Designing a minibinder for thymidylate kinase

A tyrosine sits on a strand of our target, thymidylate kinase from Desulfurella. That strand, a nearby helix and the adjoining loops form the site facing a 65-residue minibinder.

Target sequence: MNYIVFEGIDGSGKSTVSKMFLQYLLNKGYSVLYTKEPYTSDIDVLIRKNQTNKTLLFLFLADRSIHIEKLKKQHVDFIVSDRSFYSTICYQGYGGGIDVEFVTKLNEFVVEDFLPNTVFYLDCTPEVALSRIKKLDAIEHKHLTFFQKVREGYLDLAKKHNFITINAQGNLQEVFSNTVEYYETRFS

Starting binder: MTRIRTMTIARLIRLLDRLDRGEIDDDDLDRSAPYEIVARPVDGDDGDDDDDNDRRVIVTLTPVR

Predicted structure:
């Protein structure tokens, strides 16, 4: 079973590109579980409230614990997920200032050996990503600084864990085409 | 409750876009719950040869709370 995740900052195109990749896999005749994190609606409601970074960490960990147990029971050719535990390391660790090694250990406890075998990192500058979201209630330097730290986290993890880095600055159809090209070259 | 439906890949992608936007207008779906989506190709159905989105899939929708 192939466990594929799409990672990146908000506005990088993960939702769009991951659905286009789902379409690609289905057209090739594969069975696919398509999913995302946050996984459960009850925890997602809590995450969207005004929470401290520490509370967010534990909410994401609890949500992920539920999610991983469901994924382990699946019998499909592919799992395609929009976000994974790498998001928590980047957002709560690099962006939010919780010790990265500690966040990493907590996530390793939750996911154990159930790790993605492919991570597509959609690399995008915060300026481009925020322009795509359209709902920038406050375009403040702290928002840019936060997402810059998150992006630095993704670049660090991409190097450490050999993520497939895709340039996500441009047209999302081109981003998708590049994603498929990398996939077919590596796994043909 | 888990639901099983047959639809084209194009309809599945539109459904996922609606779920992402919180726009649920199908009377058979619980509007208050997101869904886990498992899609499987229909055996022997390759759709029209020149249209990637005509192919049908069996979609299992499981509510996630």
């Amino acid at each position: 079973m192939n466990y594929i995740v799409f990672e990146g900052i908000d506005g990088s195109g993960k939702s769009t590109v991951s659905k286009m990749f789902l379409q690609y896999l289905l057209n090739k005749g594969y069975s696919v579980l398509y999913t995302k994190e946050p996984y459960t609606s009850d925890i997602d409601v809590l995450i969207r409230k005004n929470q401290t970074n520490k509370t967010l960490l534990f909410l994401f960990l609890a949500d992920r614990s539920i999610h991983i147990e469901k994924l382990k029971k699946q019998h499909v050719d592919f799992i395609v997920s929009d976000r994974s535990f790498y998001s928590t390391i980047c957002y709560q660790g690099y962006g939010g200032g919780i010790d990265v090694e500690f966040v990493t250990k907590l996530n390793e406890f939750v996911v154990e050996d159930f790790l993605p075998n492919t991570v597509f990192y959609l690399d995008c500058t915060p300026e481009v990503a925020l322009s795509r979201i359209k709902k920038l209630d406050a375009i403040e330097h702290k928002h840019l600084t936060f997402f810059q730290k998150v992006r630095e986290g993704y670049l660090d993890l991409a190097k450490k864990h050999n993520f497939i880095t895709i340039n996500a600055q441009g047209n999302l159809q081109e981003v998708f085409s590049n994603t498929v090209e990398y996939y077919e070259t590596r796994f043909s | 409750m888990t639901r099983i439906r047959t639809m084209t890949i194009a309809r599945l992608i539109r459904l996922l876009d609606r779920l992402d936007r919180g726009e649920i207008d199908d009377d058979d779906l619980d509007r208050s719950a997101p869904y886990e989506i498992v899609a499987r190709p229909v055996d022997g159905d390759d759709g029209d040869d020149d249209d990637d989105n005509d192919r049908r899939v069996i979609v299992t929708l499981t509510p996630v709370r």

The tyrosine is target Tyr34. The binder pairs a strand with it and lays a helix against target Lys19 through Asn27. Every structure here is computed, and every effect comes from comparing predicted interfaces, with nothing measured. Substitutions are always in the binder, and the baseline is the best design so far.

1. Binder Leu16 rests on target Lys19 and Tyr34, while Ala33 has no steady contact. How do isoleucine in place of Leu16 and leucine in place of Ala33 affect recognition? Predicted recognition improves, and this variant becomes the baseline. Ile16 keeps both partners, Leu33 grazes target Ser41, and the binder's last two residues pair backbones with that serine. A better-seated tail may explain the gain.

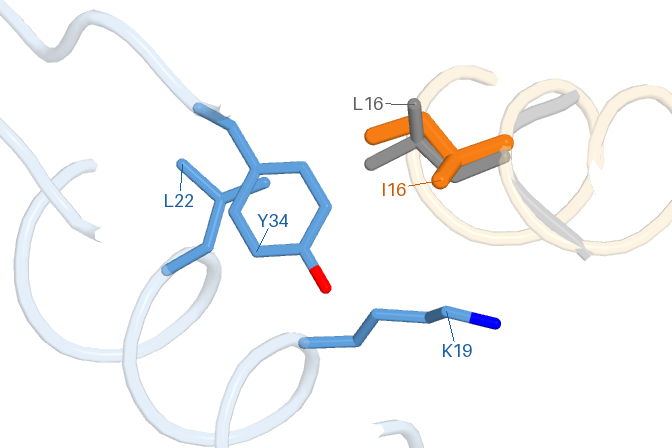
Isoleucine (new, orange) in place of Leu16 (old, gray), with target Lys19, Leu22 and Tyr34 (blue). Dashes in these pictures mark polar contacts in a single prediction; some don't hold up in repeat predictions, and the text doesn't count them.

2. Ile9 lies against target Gln23, Leu26 and Asn27, and Val38 against target Leu33. With histidine in place of Ile9 and serine in place of Val38, is affinity lost or gained? Much is lost in the prediction. His9 adds a hydrogen bond to target Asn27, but Val64 loses its backbone pairing. Both substitutions put polar groups against leucines, which may be costly.

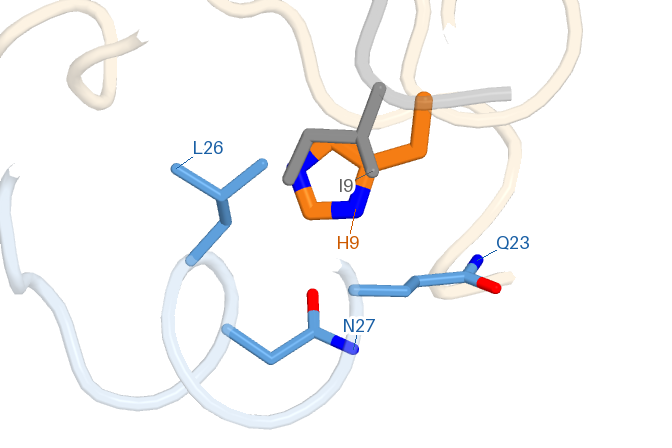
Histidine in place of Ile9, with target Gln23, Leu26 and Asn27.

3. Asp17 forms a salt bridge with target Lys19; Ala39 touches target Leu26 and pairs backbones with Val32. What do proline in place of Asp17 and glutamate in place of Ala39 do to affinity? Predicted affinity falls sharply, and no reliable bound arrangement emerges. Proline could disrupt the helix, while glutamate could force charge into a tight, greasy spot.

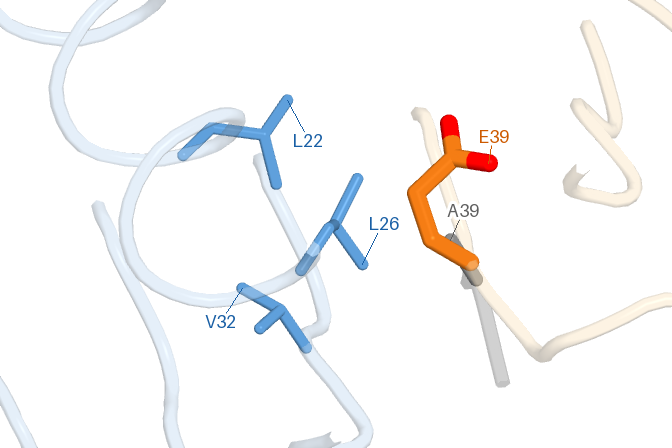
Glutamate in place of Ala39, with target Leu22, Leu26 and Val32.

4. Asp20 bridges to target Lys19 and Lys36, Glu36 touches target Leu33 and hydrogen-bonds to Tyr39, and Arg55 bonds to target Asn27's backbone. Are proline in place of Asp20, alanine in place of Glu36 and asparagine in place of Arg55 neutral together? No, they are predicted to be very detrimental. All those bonds disappear, probably a cumulative loss, though no substitution is isolated.

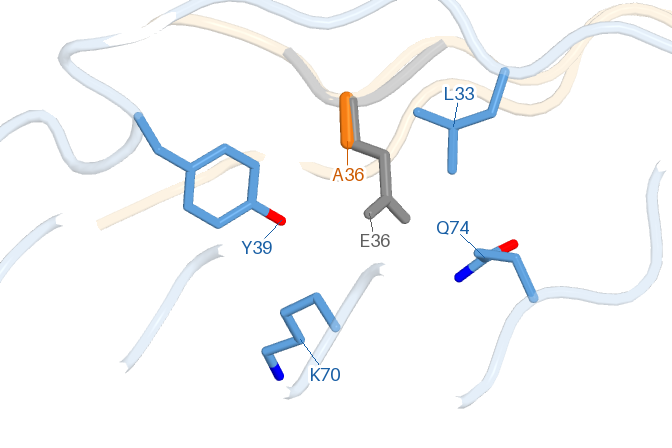
Alanine in place of Glu36, with target Leu33 and Tyr39.

5. Leu12 grazes target Leu26, Pro34 rests on target Ser41, and Arg65 pairs backbones with target Ser41 and Asp42. Is binding better or worse with isoleucine in place of Leu12, asparagine in place of Pro34 and leucine in place of Arg65? Neither; predicted binding is about equal, so the baseline stays. Asn34 hydrogen-bonds to target Tyr39, Ser41 and Asp44 without evident net benefit. Leu65 keeps the backbone pairing, suggesting that arginine's charge is dispensable.

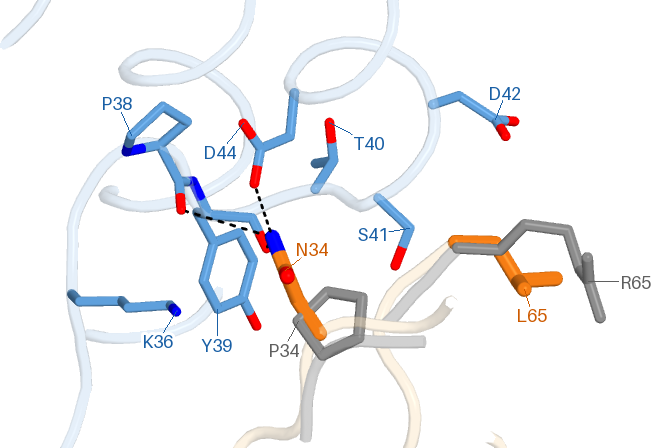
Asparagine in place of Pro34 and leucine in place of Arg65, with target Tyr39, Ser41, Asp42 and Asp44.

6. Neither Arg11 nor Tyr35 steadily touches the target. How does recognition respond to glutamate in place of Arg11 and phenylalanine in place of Tyr35? Modelled recognition suffers. The new residues make no steady contact either, so the contacts leave this loss unexplained.

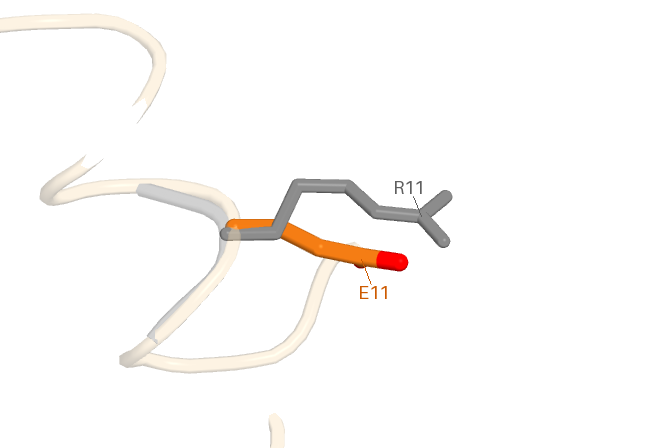
Glutamate in place of Arg11, with no target residue near enough to draw.

7. Recall Asp20's salt bridges and Arg55's backbone bond. With glutamate in place of Asp20 and lysine in place of Arg55, is affinity lost or gained? Neither, by prediction. Glu20 keeps target Lys19 and trades Lys36 for a hydrogen bond to Ser15, while Lys55 still reaches target Asn27. Preserving the charges seems sufficient.

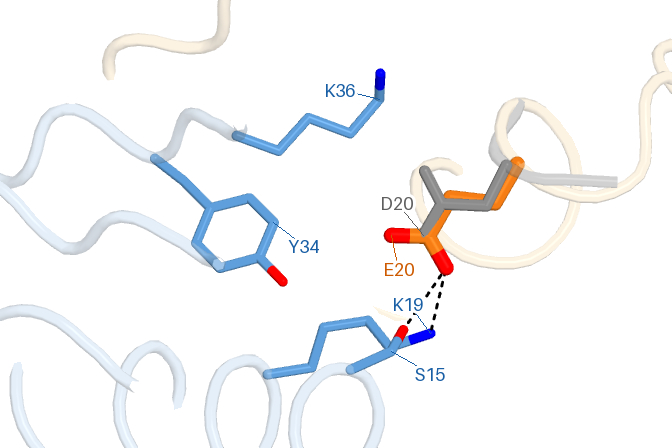
Glutamate in place of Asp20, with target Ser15, Lys19 and Lys36.

8. In one binder loop, Asp45 has no steady partner, Asp52 touches target Asn27, and Asn53 hydrogen-bonds to target Gln23. What do serine in place of Asp45, proline in place of Asp52 and glycine in place of Asn53 do to affinity? No effect is discernible in the prediction. Pro52 and Gly53 merely brush those target residues, so the lost bond probably contributes little.

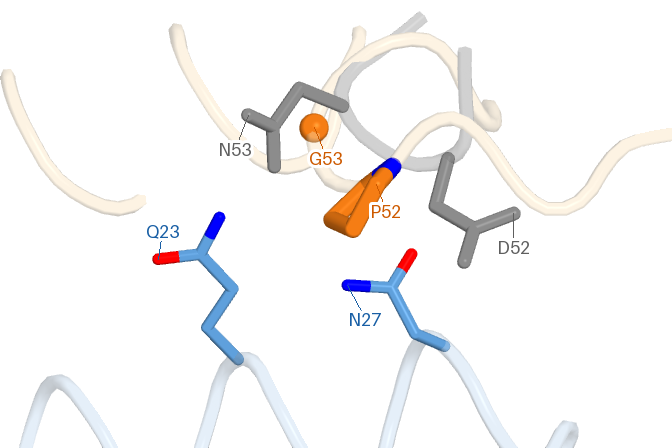
Proline in place of Asp52 and glycine in place of Asn53, with target Gln23 and Asn27.

9. Pro41 covers target Gly29, Tyr30 and Ser31; Val64 rests on target Tyr39 and Thr40 and, like Arg65, pairs with the target backbone. Are aspartate in place of Pro41, proline in place of Val64 and lysine in place of Arg65 neutral? No, the predicted harm is large. Asp41 retains only target Gly29, and the tail's pairing vanishes, plausibly because proline has no backbone hydrogen to donate.

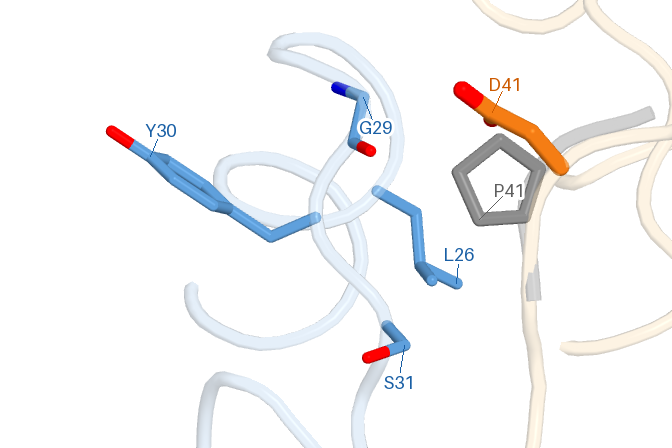
Aspartate in place of Pro41, with target Gly29, Tyr30 and Ser31.

10. Pro34 touches target Ser41, while Glu36 and Val38 share target Leu33. Is binding better or worse with tyrosine in place of Pro34, glutamine in place of Glu36 and phenylalanine in place of Val38? It is predicted to be about equal. Tyr34 of the binder bonds to target Asp44, and Phe38 shifts to target Ser31 and Val76. Gln36 keeps the hydrogen bond to target Tyr39, which apparently needs no charge.

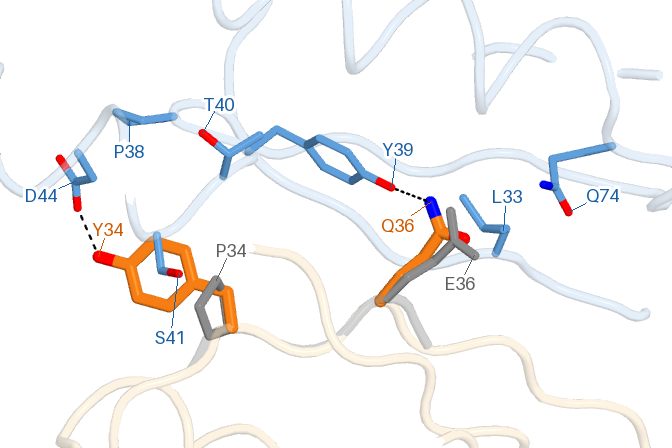
Tyrosine in place of Pro34 and glutamine in place of Glu36, with target Leu33, Tyr39, Ser41 and Asp44.

11. Glu36 bonds to target Tyr39, and Arg65 holds the backbone of target Ser41 and Asp42. How do proline in place of Glu36 and lysine in place of Arg65 affect recognition? Predicted recognition suffers badly. That bond and the tail's pairing are lost, while binder Tyr35 settles against the target strand. Proline may distort the binder's strand, although Lys65 also accompanies the loss in variant 9.

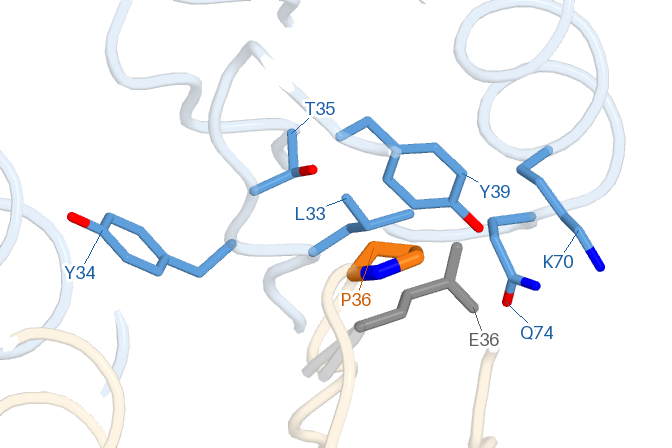
Proline in place of Glu36, with target Leu33, Tyr34 and Tyr39.

12. Ala39 sits against target Leu26 and Val32, and Asp52 against target Asn27. With arginine in place of Ala39 and tyrosine in place of Asp52, is affinity lost or gained? A large loss is predicted, with no dependable docking. Since variants with either charge at position 39 behave alike, crowding there is a reasonable suspicion, though each carries another substitution.

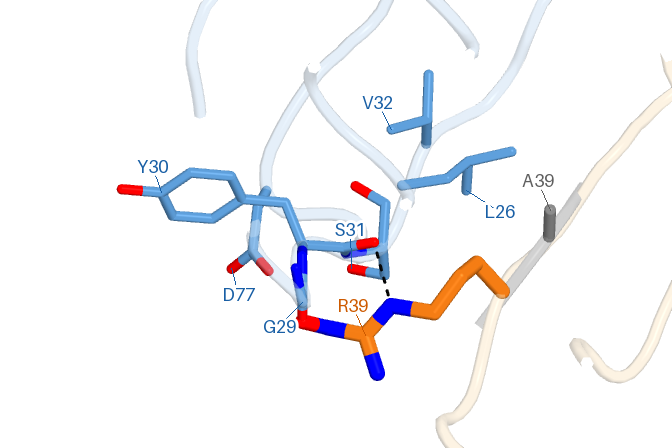
Arginine in place of Ala39, with target Leu26, Ser31 and Val32.

13. Ser32 grazes target Ser41, Val38 touches target Leu33, and Arg65 pairs with the target loop. What do valine in place of Ser32, serine in place of Val38 and glutamine in place of Arg65 do to affinity? Computed affinity drops steeply. Ser38 still touches the leucine, but the tail comes unpaired. The resemblance to variant 2 suggests that serine supports this strand poorly.

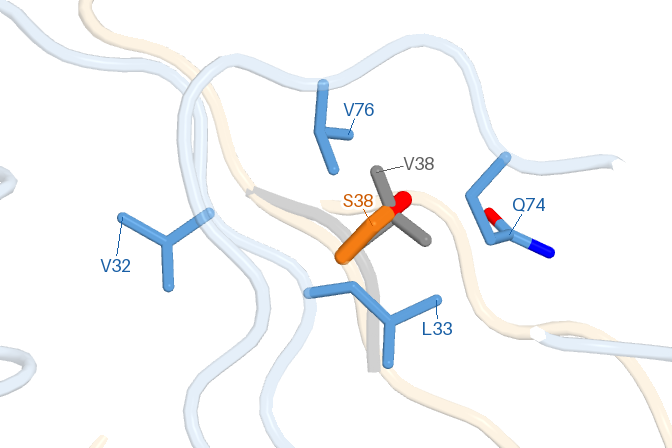
Serine in place of Val38, with target Leu33 and Val76.

14. Ile13 contacts target Lys19, Leu22 and Gln23, Pro34 target Ser41, and Val64 target Tyr39 and Thr40. Are tyrosine in place of Ile13, asparagine in place of Pro34 and phenylalanine in place of Val64 neutral? Yes, as modelled. Tyr13 trades target Leu22 for Met20, Asn34 repeats its hydrogen bonds, and Phe64 reaches target Lys70 while keeping its backbone pairing. Both aromatic rings apparently find room.

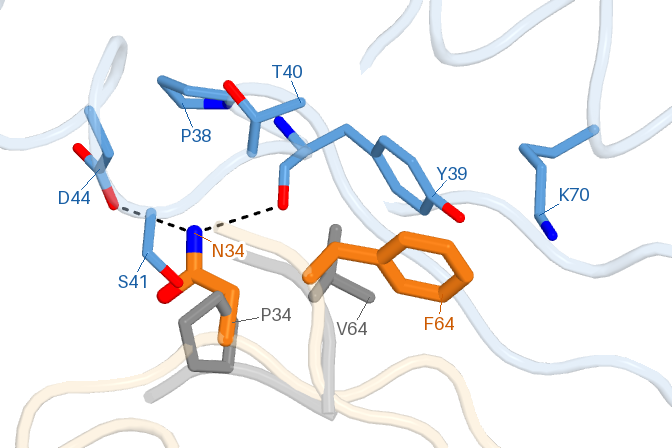
Phenylalanine in place of Val64 and asparagine in place of Pro34, with target Tyr39, Ser41, Asp44 and Lys70.

15. Ile16 lies against target Lys19 and Tyr34, while Pro34 and Arg65 meet target Ser41. Is binding better or worse with tryptophan in place of Ile16, methionine in place of Pro34 and asparagine in place of Arg65? Far worse, according to the prediction. The contacts largely persist and offer no explanation, though tryptophan may be too bulky here.

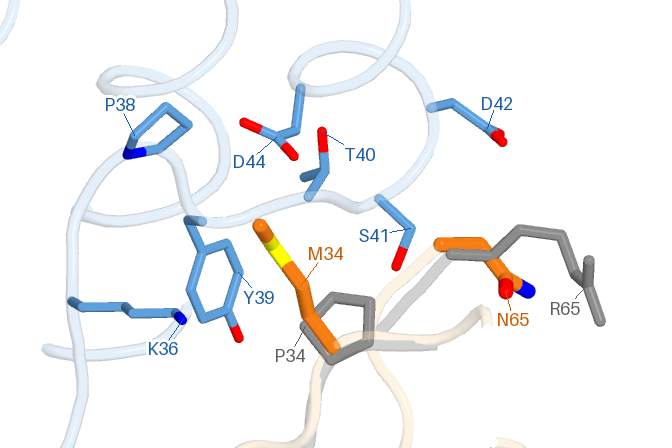
Methionine in place of Pro34 and asparagine in place of Arg65, with target Ser41, Asp42 and Asp44.

16. Ile9 and Asp52 both touch target Asn27, and Pro34 touches target Ser41. How do threonine in place of Ile9, asparagine in place of Pro34 and proline in place of Asp52 affect recognition? Predicted recognition improves, and all three enter the baseline. Thr9 keeps isoleucine's packing and hydrogen-bonds to target Asn27, as does Pro52's backbone; Asn34 again bonds to the target loop. Asn34 and Pro52 appear earlier in neutral variants, so threonine or the combination may be responsible.

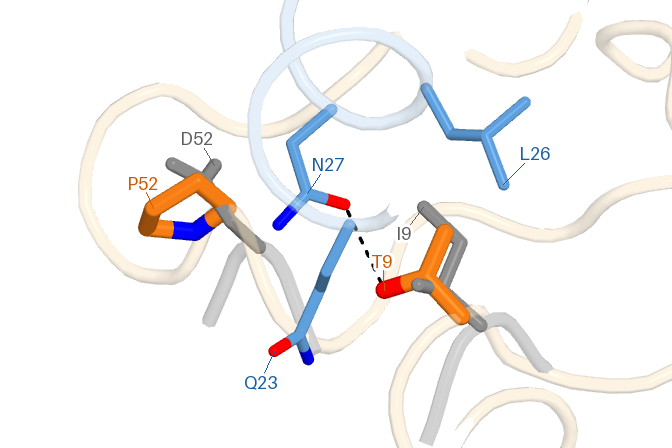
Threonine in place of Ile9 and proline in place of Asp52, with target Gln23, Leu26 and Asn27.

17. Ile16 meets target Lys19 and Tyr34, Glu36 target Leu33 and Tyr39, and Arg55 target Asn27. With valine in place of Ile16, histidine in place of Glu36 and methionine in place of Arg55, is affinity lost or gained? Neither is predicted. All three keep those partners, and His36 adds a bond to target Gln74, perhaps offsetting the loss of Asp17's salt bridge.

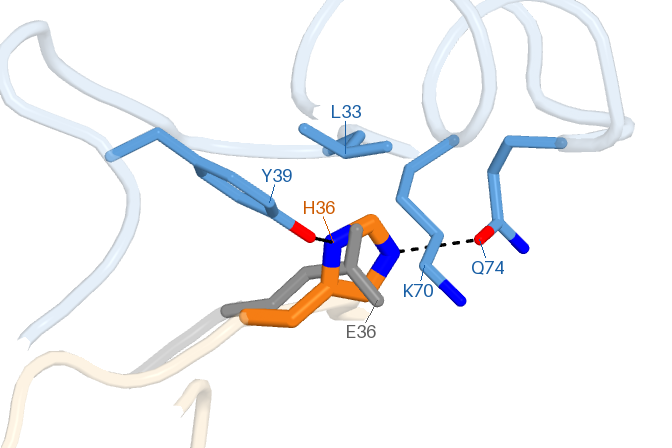
Histidine in place of Glu36, with target Leu33, Tyr39 and Gln74.

18. Ser32 brushes target Ser41, and Val38 rests on target Leu33. What do aspartate in place of Ser32 and isoleucine in place of Val38 do to affinity? Nothing discernible in the prediction. Both contacts persist, and isoleucine presumably supplies the same branched, nonpolar surface as valine.

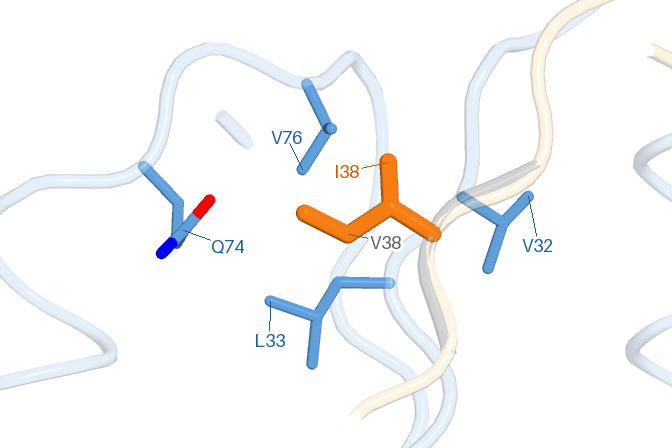
Isoleucine in place of Val38, with target Leu33 and Val76.

The best design is variant 16, carrying Thr9, Ile16, Leu33, Asn34 and Pro52. Its interface is confidently modelled, and its predicted binding is far better than the start's.

Final binder: MTRIRTMTTARLIRLIDRLDRGEIDDDDLDRSLNYEIVARPVDGDDGDDDDPNDRRVIVTLTPVR

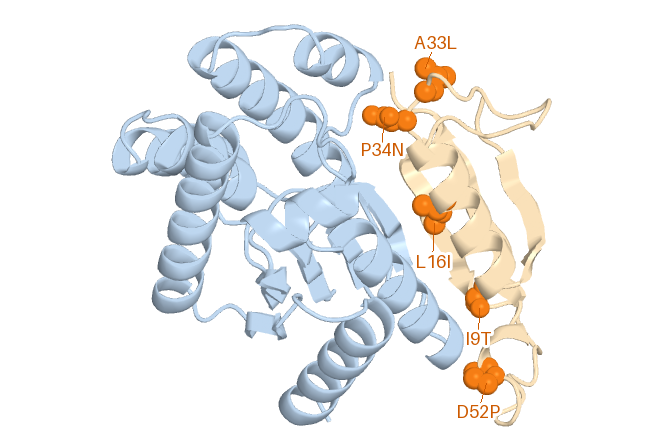
The final complex, with the target pale blue, the binder pale orange and the substituted side chains as orange spheres.

So what does this target want? The predictions favor backbone pairing, from binder Ile37 and Ala39 to target Tyr34 and Val32, and from positions 64 and 65 to target Ser41 and Asp42. Along the binder's strand, they favor a hydrogen-bonding side chain at 36, a nonpolar one at 38, a small one at 39 and proline at 41. On its helix, they favor threonine at 9, isoleucine or tyrosine at 13, a modest aliphatic residue at 16, and acidic residues facing the target's lysines, particularly at 20. Asparagine suits position 34, though its extra bonds do not guarantee a gain.

With the caution that these substitutions all come in groups, the predictions argue against proline at 17, 20, 36 or 64, long charged residues at 39, serine at 38, tryptophan at 16, and anything that unpairs the tail.